# Tuning a minibinder against NifW, mutation by mutation

The target is the nitrogenase-stabilizing/protective protein NifW from Methylacidiphilum infernorum.

Target sequence: MADSFLKKMEKLEAAEDFFKLLEIPYDIKVLRVYRLHILQRFHDYISAGSRDVGTQTEEQLKQYYGSLLEKAYRDFVHSTAQEEKVFKVFKEQQPASPRTEVRFVSLDSLIGGSKLKSKTL

Starting binder sequence: GYRVEITLTHERPISDEAAASLRRLQRNNKYMPDAEFRRESDRVVTLIFDEPSDNPVEIILLAVSFNSYAKELLGPKGFEPRARTERQ

Computed backbone of the complex, before any changes:
């Protein structure tokens, strides 16, 4: 039971594969901007929880990890919507280019972890 | 815990710039800050670290995180990402 789930997990190669395996719907625009942040938040939730993988069925593990991934993903859905709203207000006459914005925002978040630690919750 | 090795093999040489970006990602990941980053060849990079958790999903997630970024840098084709673990 758990061995089948783990074997499927071992074959995953990208962030999208987690969403597909765990059957969590997602918006590609959110993943494009926050892929690594979502995965790190997902890891934070896994690490904070206590789950004996060996005693659970594949369906139980899928539901459990799926709920954690969905929570991690939803943490960044609001941020993407706010980011698009801000760009529309200040840059309405310029064409939107989602490819360029990803590097600017994501790099600062990844590199300056301790700087971003002071961000108020 | 586990001894973990995550290996990336690419069909073409990995540039020094790409390798530096992969190393920066590894250094900034709070779950493997002390990992050894090793260029085995111009086409092969290995991360080596100790994982204190007994949950193999955490190891898989680290491997996928690293591989996902590598695919963004190198493109989705031409590499064989691999993870090996040894119980400690």
């Amino acid at each position: 039971m758990a061995d089948s789930f783990l074997k499927k997990m071992e074959k995953l190669e990208a962030a999208e594969d987690f969403f597909k395996l765990l059957e969590i719907p997602y918006d590609i625009k959110v993943l494009r901007v926050y892929r690594l942040h979502i995965l790190q938040r997902f890891h934070d939730y896994i690490s904070a929880g206590s789950r004996d993988v060996g005693t659970q069925t594949e369906e139980q593990l899928k539901q459990y990890y799926g709920s954690l991934l969905e929570k991690a993903y939803r943490d960044f859905v609001h941020s993407t919507a706010q980011e698009e709203k801000v760009f529309k207000v200040f840059k309405e006459q310029q064409p939107a280019s989602p490819r360029t914005e990803v590097r600017f925002v994501s790099l600062d978040s990844l590199i300056g972890g301790s700087k971003l630690k002071s961000k108020t919750l | 815990g586990y001894r973990v090795e995550i290996t990336l093999t690419h069909e073409r040489p990995i540039s020094d710039e790409a390798a530096a970006s992969l190393r920066r990602l590894q250094r900034n990941n709070k779950y493997m800050p002390d990992a050894e980053f090793r260029r085995e060849s111009d086409r092969v990079v290995t991360l080596i670290f100790d994982e204190p958790s007994d949950n193999p999903v955490e190891i898989i997630l680290l491997a996928v995180s690293f591989n996902s970024y590598a695919k963004e840098l190198l493109g989705p084709k031409g590499f064989e990402p691999r993870a090996r673990t040894e119980r400690q």

All structures and binding effects described here are computed predictions, not laboratory measurements.

## Step 1: E58H and Y69N

Both mutations sit in the binder's helix 2. Glu58 hydrogen-bonds to the target's His43 and packs against His43, Ile46 and Ser47, while Tyr69 rests on target Leu36.

The variant scores far below the starting design, which remains the working design. His58 keeps its contacts with target His43 but loses Ile46 and Ser47, and Asn69 trades target Leu36 for Ile111. As the pose shifts, binder Lys30 and Tyr31 lose their polar bonds to target Asp44. These losses probably explain the drop, though the two mutations cannot be judged separately.

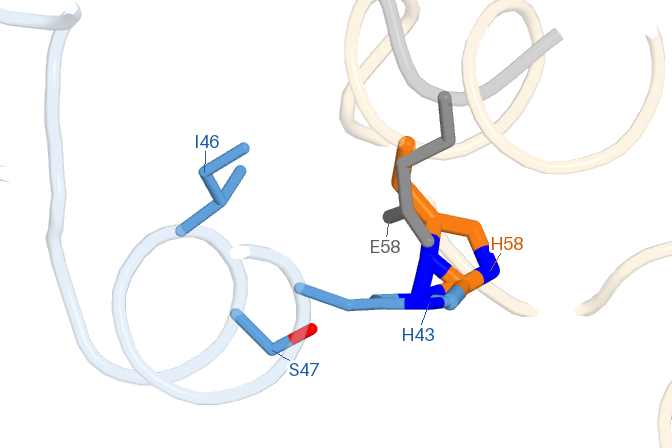
E58H beside target His43, Ile46 and Ser47, with the old side chain in gray, the new one in orange and target residues in blue. Here and below, any dashes link polar atoms that lie close in one sampled model; the discussion ignores those that don't recur across predictions.

## Step 2: E72M

Glu72, in binder helix 2, forms a salt bridge with the target's Arg35.

With methionine here, predicted affinity is essentially unchanged, and the mutation is set aside. Met72 lies against target Leu36, Glu101, Val102 and Phe104 in a shifted pose. Either this packing offsets the lost salt bridge or neither contributes much.

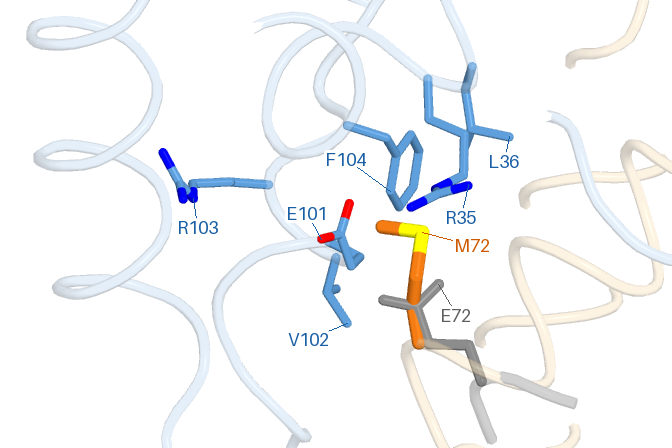
E72M with target Arg35, Leu36 and the stretch from Glu101 to Phe104.

## Step 3: E58Y, S68D and E72D

Along binder helix 2, Glu58 engages target His43, Ile46 and Ser47, Ser68 grazes target Glu13, Ala14, Ala15 and Arg35, and Glu72 pairs with that same arginine.

The combination underperforms in silico by a wide margin and is dropped. Tyr58 packs against target His43 and Ile46, but hydrogen-bonds to Ser47 instead of His43. Asp68 takes over the salt bridge to target Arg35, while Asp72 only brushes Leu36. Binder Ile60 and Leu61 lose target Glu10 and Leu39, respectively. Replacing Glu58 again accompanies a large drop, suggesting that glutamate suits this spot, although neither variant isolates it.

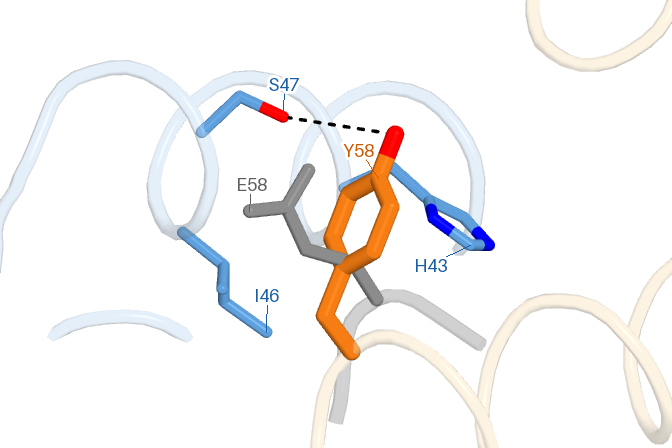
E58Y near target His43, Ile46 and Ser47, with the old binder laid onto the new pose.

## Step 4: N28D, Y31R and N67S

Binder Tyr31, in a loop, packs against target His43 and Asp44 and hydrogen-bonds to the aspartate's side chain and backbone. Asn28 in helix 1 and Asn67 in helix 2 make glancing contact with target Ile111 and Glu13, respectively.

The variant scores about level with the working design and is not kept. Arg31 forms a salt bridge with target Asp44 and hydrogen-bonds to His43 and Ser47. Ser67 meets target Leu107, and Asp28 has no stable partner. Arginine plausibly fills the tyrosine's polar role, with any gain perhaps offset by packing lost at binder Val64 and Tyr69.

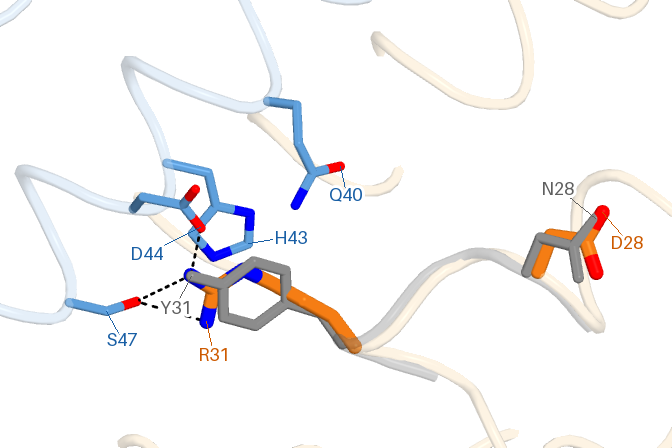
Y31R and N28D with target Gln40, His43, Asp44 and Ser47, the old binder superimposed on the new pose.

## Step 5: V57I, K71R and P81V

In binder helix 2, Val57 sits against target Met9 and Tyr65, and Lys71 forms a salt bridge with target Glu13. Pro81, in strand 4, makes no consistent target contact.

Predicted affinity increases, and this variant becomes the working design. Ile57 keeps the valine's partners and also reaches target Phe5 and Leu6. Arg71 merely skims target Glu13 and Ala14, Val81 stays off the interface, and binder Glu72 loses its salt bridge. Isoleucine's extra carbon probably fills the hydrophobic patch more completely, but the gain belongs to the three mutations together.

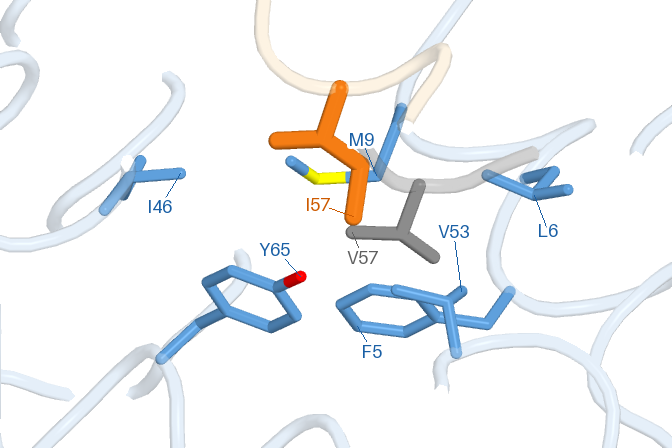
V57I among target Phe5, Leu6, Met9, Ile46, Val53 and Tyr65.

## Step 6: N29H and E72M

The binder's loop residue Asn29 lightly touches target Gln40, and Glu72 now has no regular partner.

The pair is predicted to leave binding about where it was, so the working design stands. His29 makes no lasting contact, while Met72 packs against target Leu36, Leu107 and Leu121. As in step 2, extra hydrophobic contact here seems to add little.

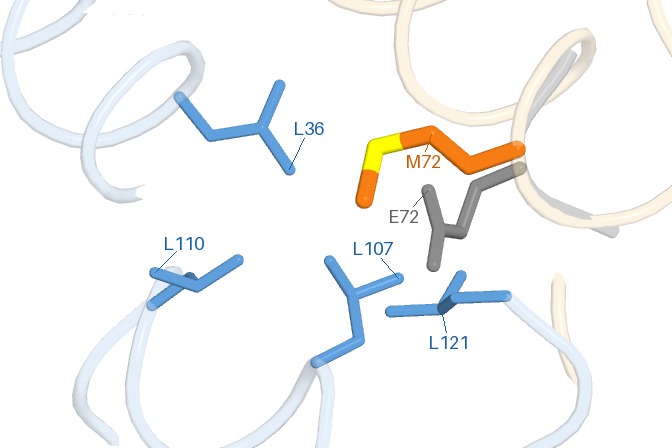
E72M with target Leu36, Leu107, Leu110 and Leu121, the old binder overlaid on the new pose.

## Step 7: N29H, E72M and E80S

The same pair comes with a mutation of binder Glu80, a strand 4 residue without persistent target contact.

In silico, the variant roughly matches the working design, and none of its mutations is adopted. Met72 now meets target Val102, Phe104 and Leu107, Ser80 meets target Thr120 and Leu121, and His29 remains unengaged. The methionine's changing partners suggest that the target's C-terminal stretch has no settled position, so contacts there deserve little weight.

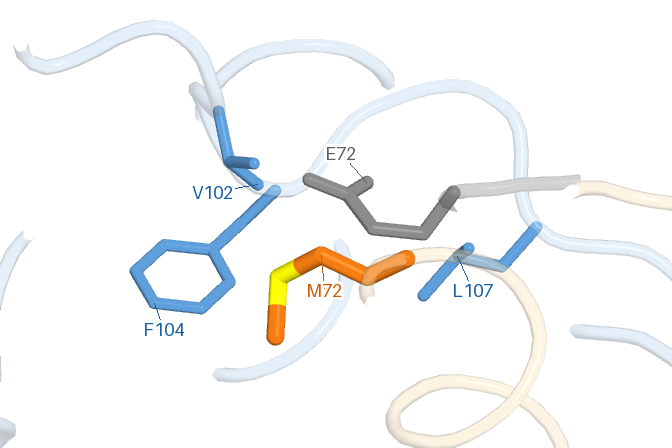
E72M beside target Val102, Phe104 and Leu107.

## Step 8: S68E

In the working design, Ser68 of helix 2 only just reaches the target's Arg35, Leu36 and Leu39.

The mutation is predicted to improve binding slightly and is carried forward. Glu68 forms a salt bridge with target Arg35, packs against Ala14 and Arg35, and hydrogen-bonds to the Ala15 backbone. Binder Asn67 also gains a hydrogen bond to the backbone of target Glu13.

Glutamate appears to span a gap that serine cannot, while repulsion from nearby target Glu16 may limit the benefit. Asp68 in step 3 also paired with the arginine, but lacked the backbone bond and came with other mutations.

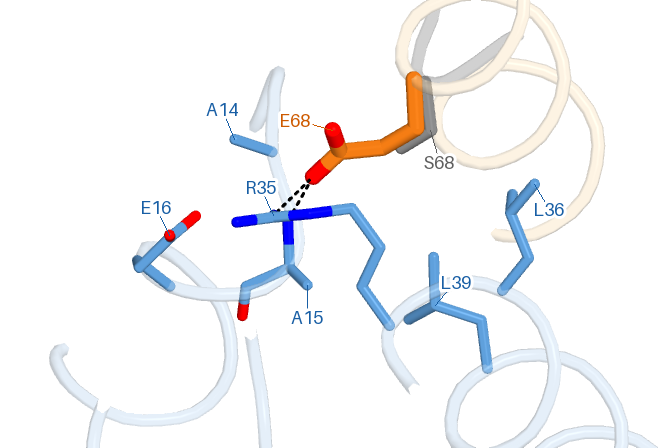
S68E among target Ala14, Ala15, Glu16, Arg35, Leu36 and Leu39.

## Step 9: E72M

With Glu68 in place, binder Glu72 makes only faint contact with target Leu36.

The variant is neither a better nor a poorer predicted binder, and Glu72 stays. Met72 settles against yet another part of the target, Pro95 and Ser97, while binder Glu68 loses its packing against target Arg35. Methionine seems to have no defined pocket to fill here.

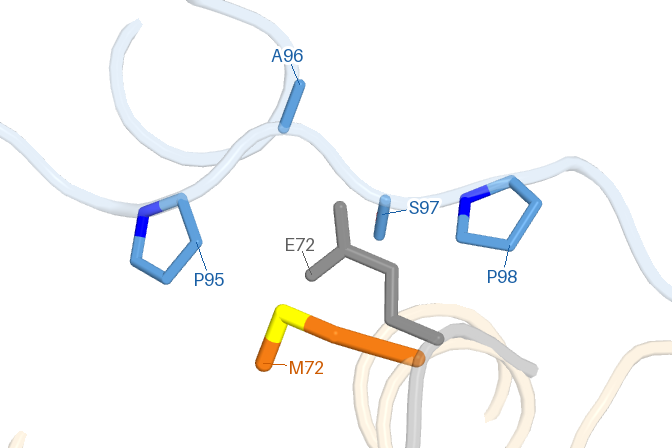
E72M with target Pro95, Ala96, Ser97 and Pro98, the old binder placed on the new pose.

## Step 10: E51Y and E80S

Neither binder Glu51, in strand 3, nor Glu80, in strand 4, contacts the target consistently.

This pair slightly outperforms the working design in silico, and both mutations join it. Tyr51 hydrogen-bonds to target His43, whereas Ser80 finds no steady partner. The long aromatic side chain may help by bringing a hydroxyl to a histidine that binder Glu58 already holds. Removing two negative charges could also matter, and neither mutation is tested alone.

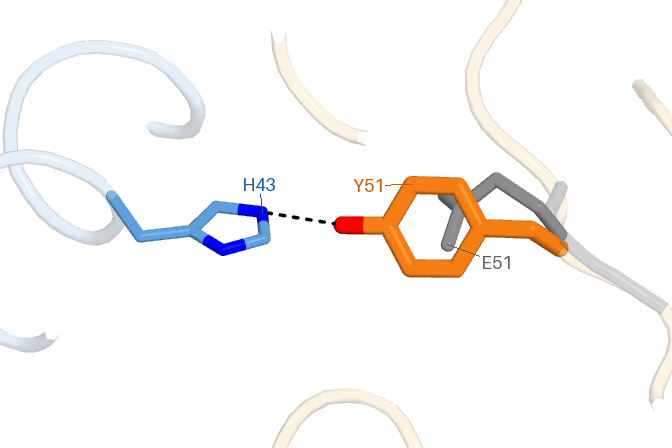
E51Y next to target His43, with the old binder laid onto the new pose.

## Step 11: N67Y

Asn67, in binder helix 2, hydrogen-bonds to the backbone of target Glu13.

Predicted affinity hardly moves, so the asparagine is retained. Tyr67 replaces the hydrogen bond with packing against target Glu13 and Ala14, while binder Ile57 and Val64 slip off target Leu6 and Leu12. The ring's added surface may simply balance these losses.

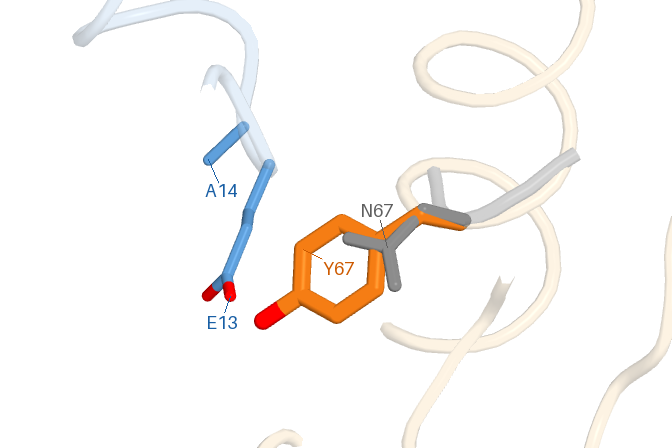
N67Y beside target Glu13 and Ala14, the old binder superimposed on the new pose.

## Step 12: R71K and E86Y

Binder Arg71 grazes target Ala14, and Glu86, in strand 4, has no stable target contact.

The result scores on a par with the working design and is not taken further. Lys71 meets target Thr100, and Tyr86 lies against target Leu116 and Thr120. Restoring lysine at no evident cost hints that Arg71 is not the main source of the gain in step 5.

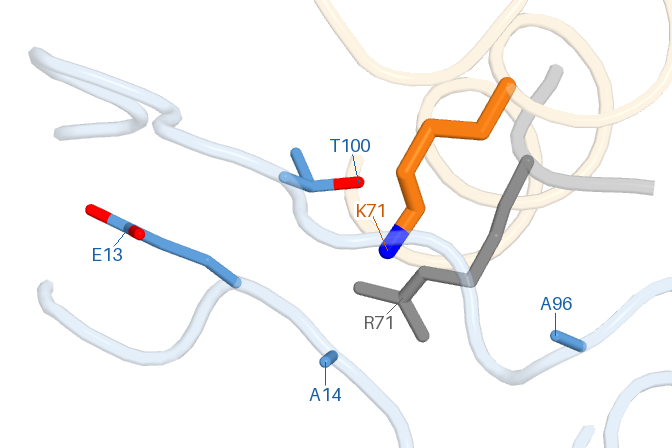
R71K with target Glu13, Ala14, Ala96 and Thr100.

## Step 13: R84D

This mutation reverses the charge of binder Arg84, a strand 4 residue with no regular target partner.

Predicted binding is much the same, and the working design is unchanged. Asp84 only brushes target Lys117, without forming a salt bridge. The position is probably too peripheral for its charge to count.

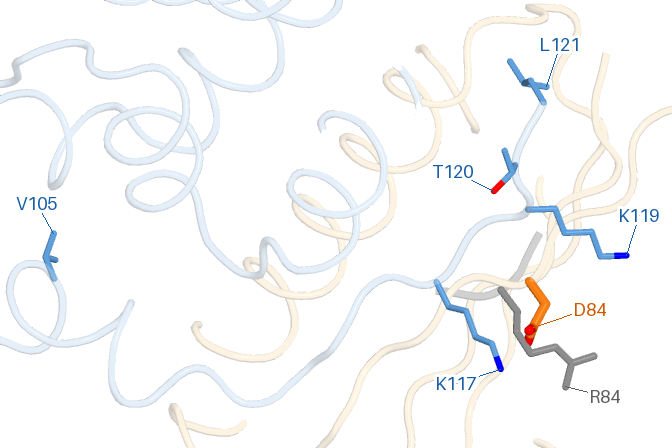
R84D with target Val105, Lys117, Lys119, Thr120 and Leu121.

## Step 14: R87L

Arg87, also in binder strand 4, makes no sustained contact with the target.

The leucine variant performs comparably in silico and is left behind. Leu87 is just as unengaged, so its hydrophobic side chain presumably has no target surface to bury against.

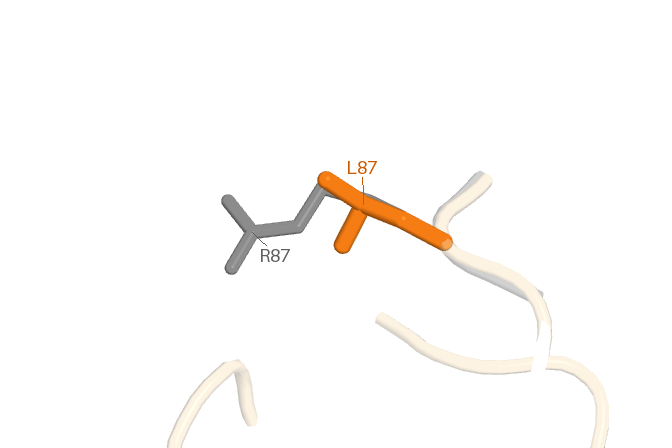
R87L with the old binder overlaid on the new pose and no target residue close enough to draw.

## Step 15: N29H

Binder Asn29, in marginal contact with target Gln40, is now mutated alone.

No clear change in predicted affinity follows, and Asn29 stays. His29 makes no steady contact, as in steps 6 and 7, which suggests that this loop position contributes little.

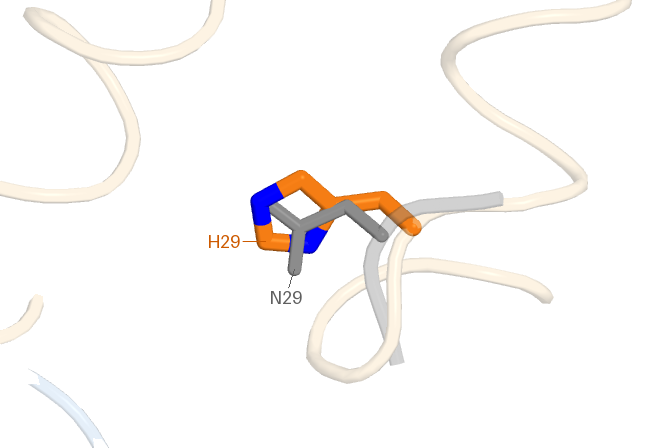
N29H with the old binder placed on the new pose and no target residue near enough to show.

## The resulting design

The best design overall carries E51Y, V57I, S68E, K71R, E80S and P81V. It is a far better predicted binder than the starting design, and its interface is modelled with confidence.

Final binder sequence: GYRVEITLTHERPISDEAAASLRRLQRNNKYMPDAEFRRESDRVVTLIFDYPSDNPIEIILLAVSFNEYARELLGPKGFSVRARTERQ

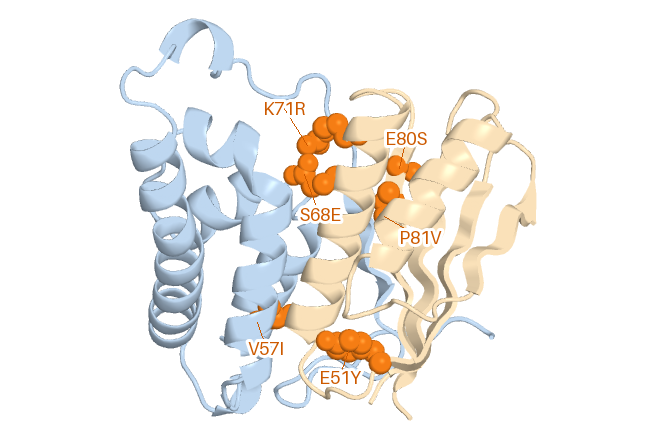
The whole final complex, with the target in pale blue, the binder in pale orange and side chains that differ from the start as orange spheres.

## What the predictions favor against NifW

The predictions favor a hydrophobic face on binder helix 2. Ile57 covers target Phe5, Leu6, Met9 and Tyr65, and Leu61 sits against target Phe18, Leu39, Phe42 and His43. Binder Pro56, Ile60, Leu62, Val64 and Tyr69 extend this packing.

Around that face, the preferred side chains are polar and long enough to reach a partner. Binder Glu58 and Tyr51 hydrogen-bond to target His43, while Lys30 and Tyr31 engage target Asp44. Glu68, the only mutation to raise predicted affinity by itself, gives a slight gain and links target Arg35 with the Ala15 backbone.

The models argue against replacing binder Glu58, and possibly Tyr69, although that evidence comes from combined mutations. They give little reward for the substitutions tried at binder positions 29, 67, 72, 84, 86 and 87, or for contacts with the target's C-terminal stretch, which vary from pose to pose.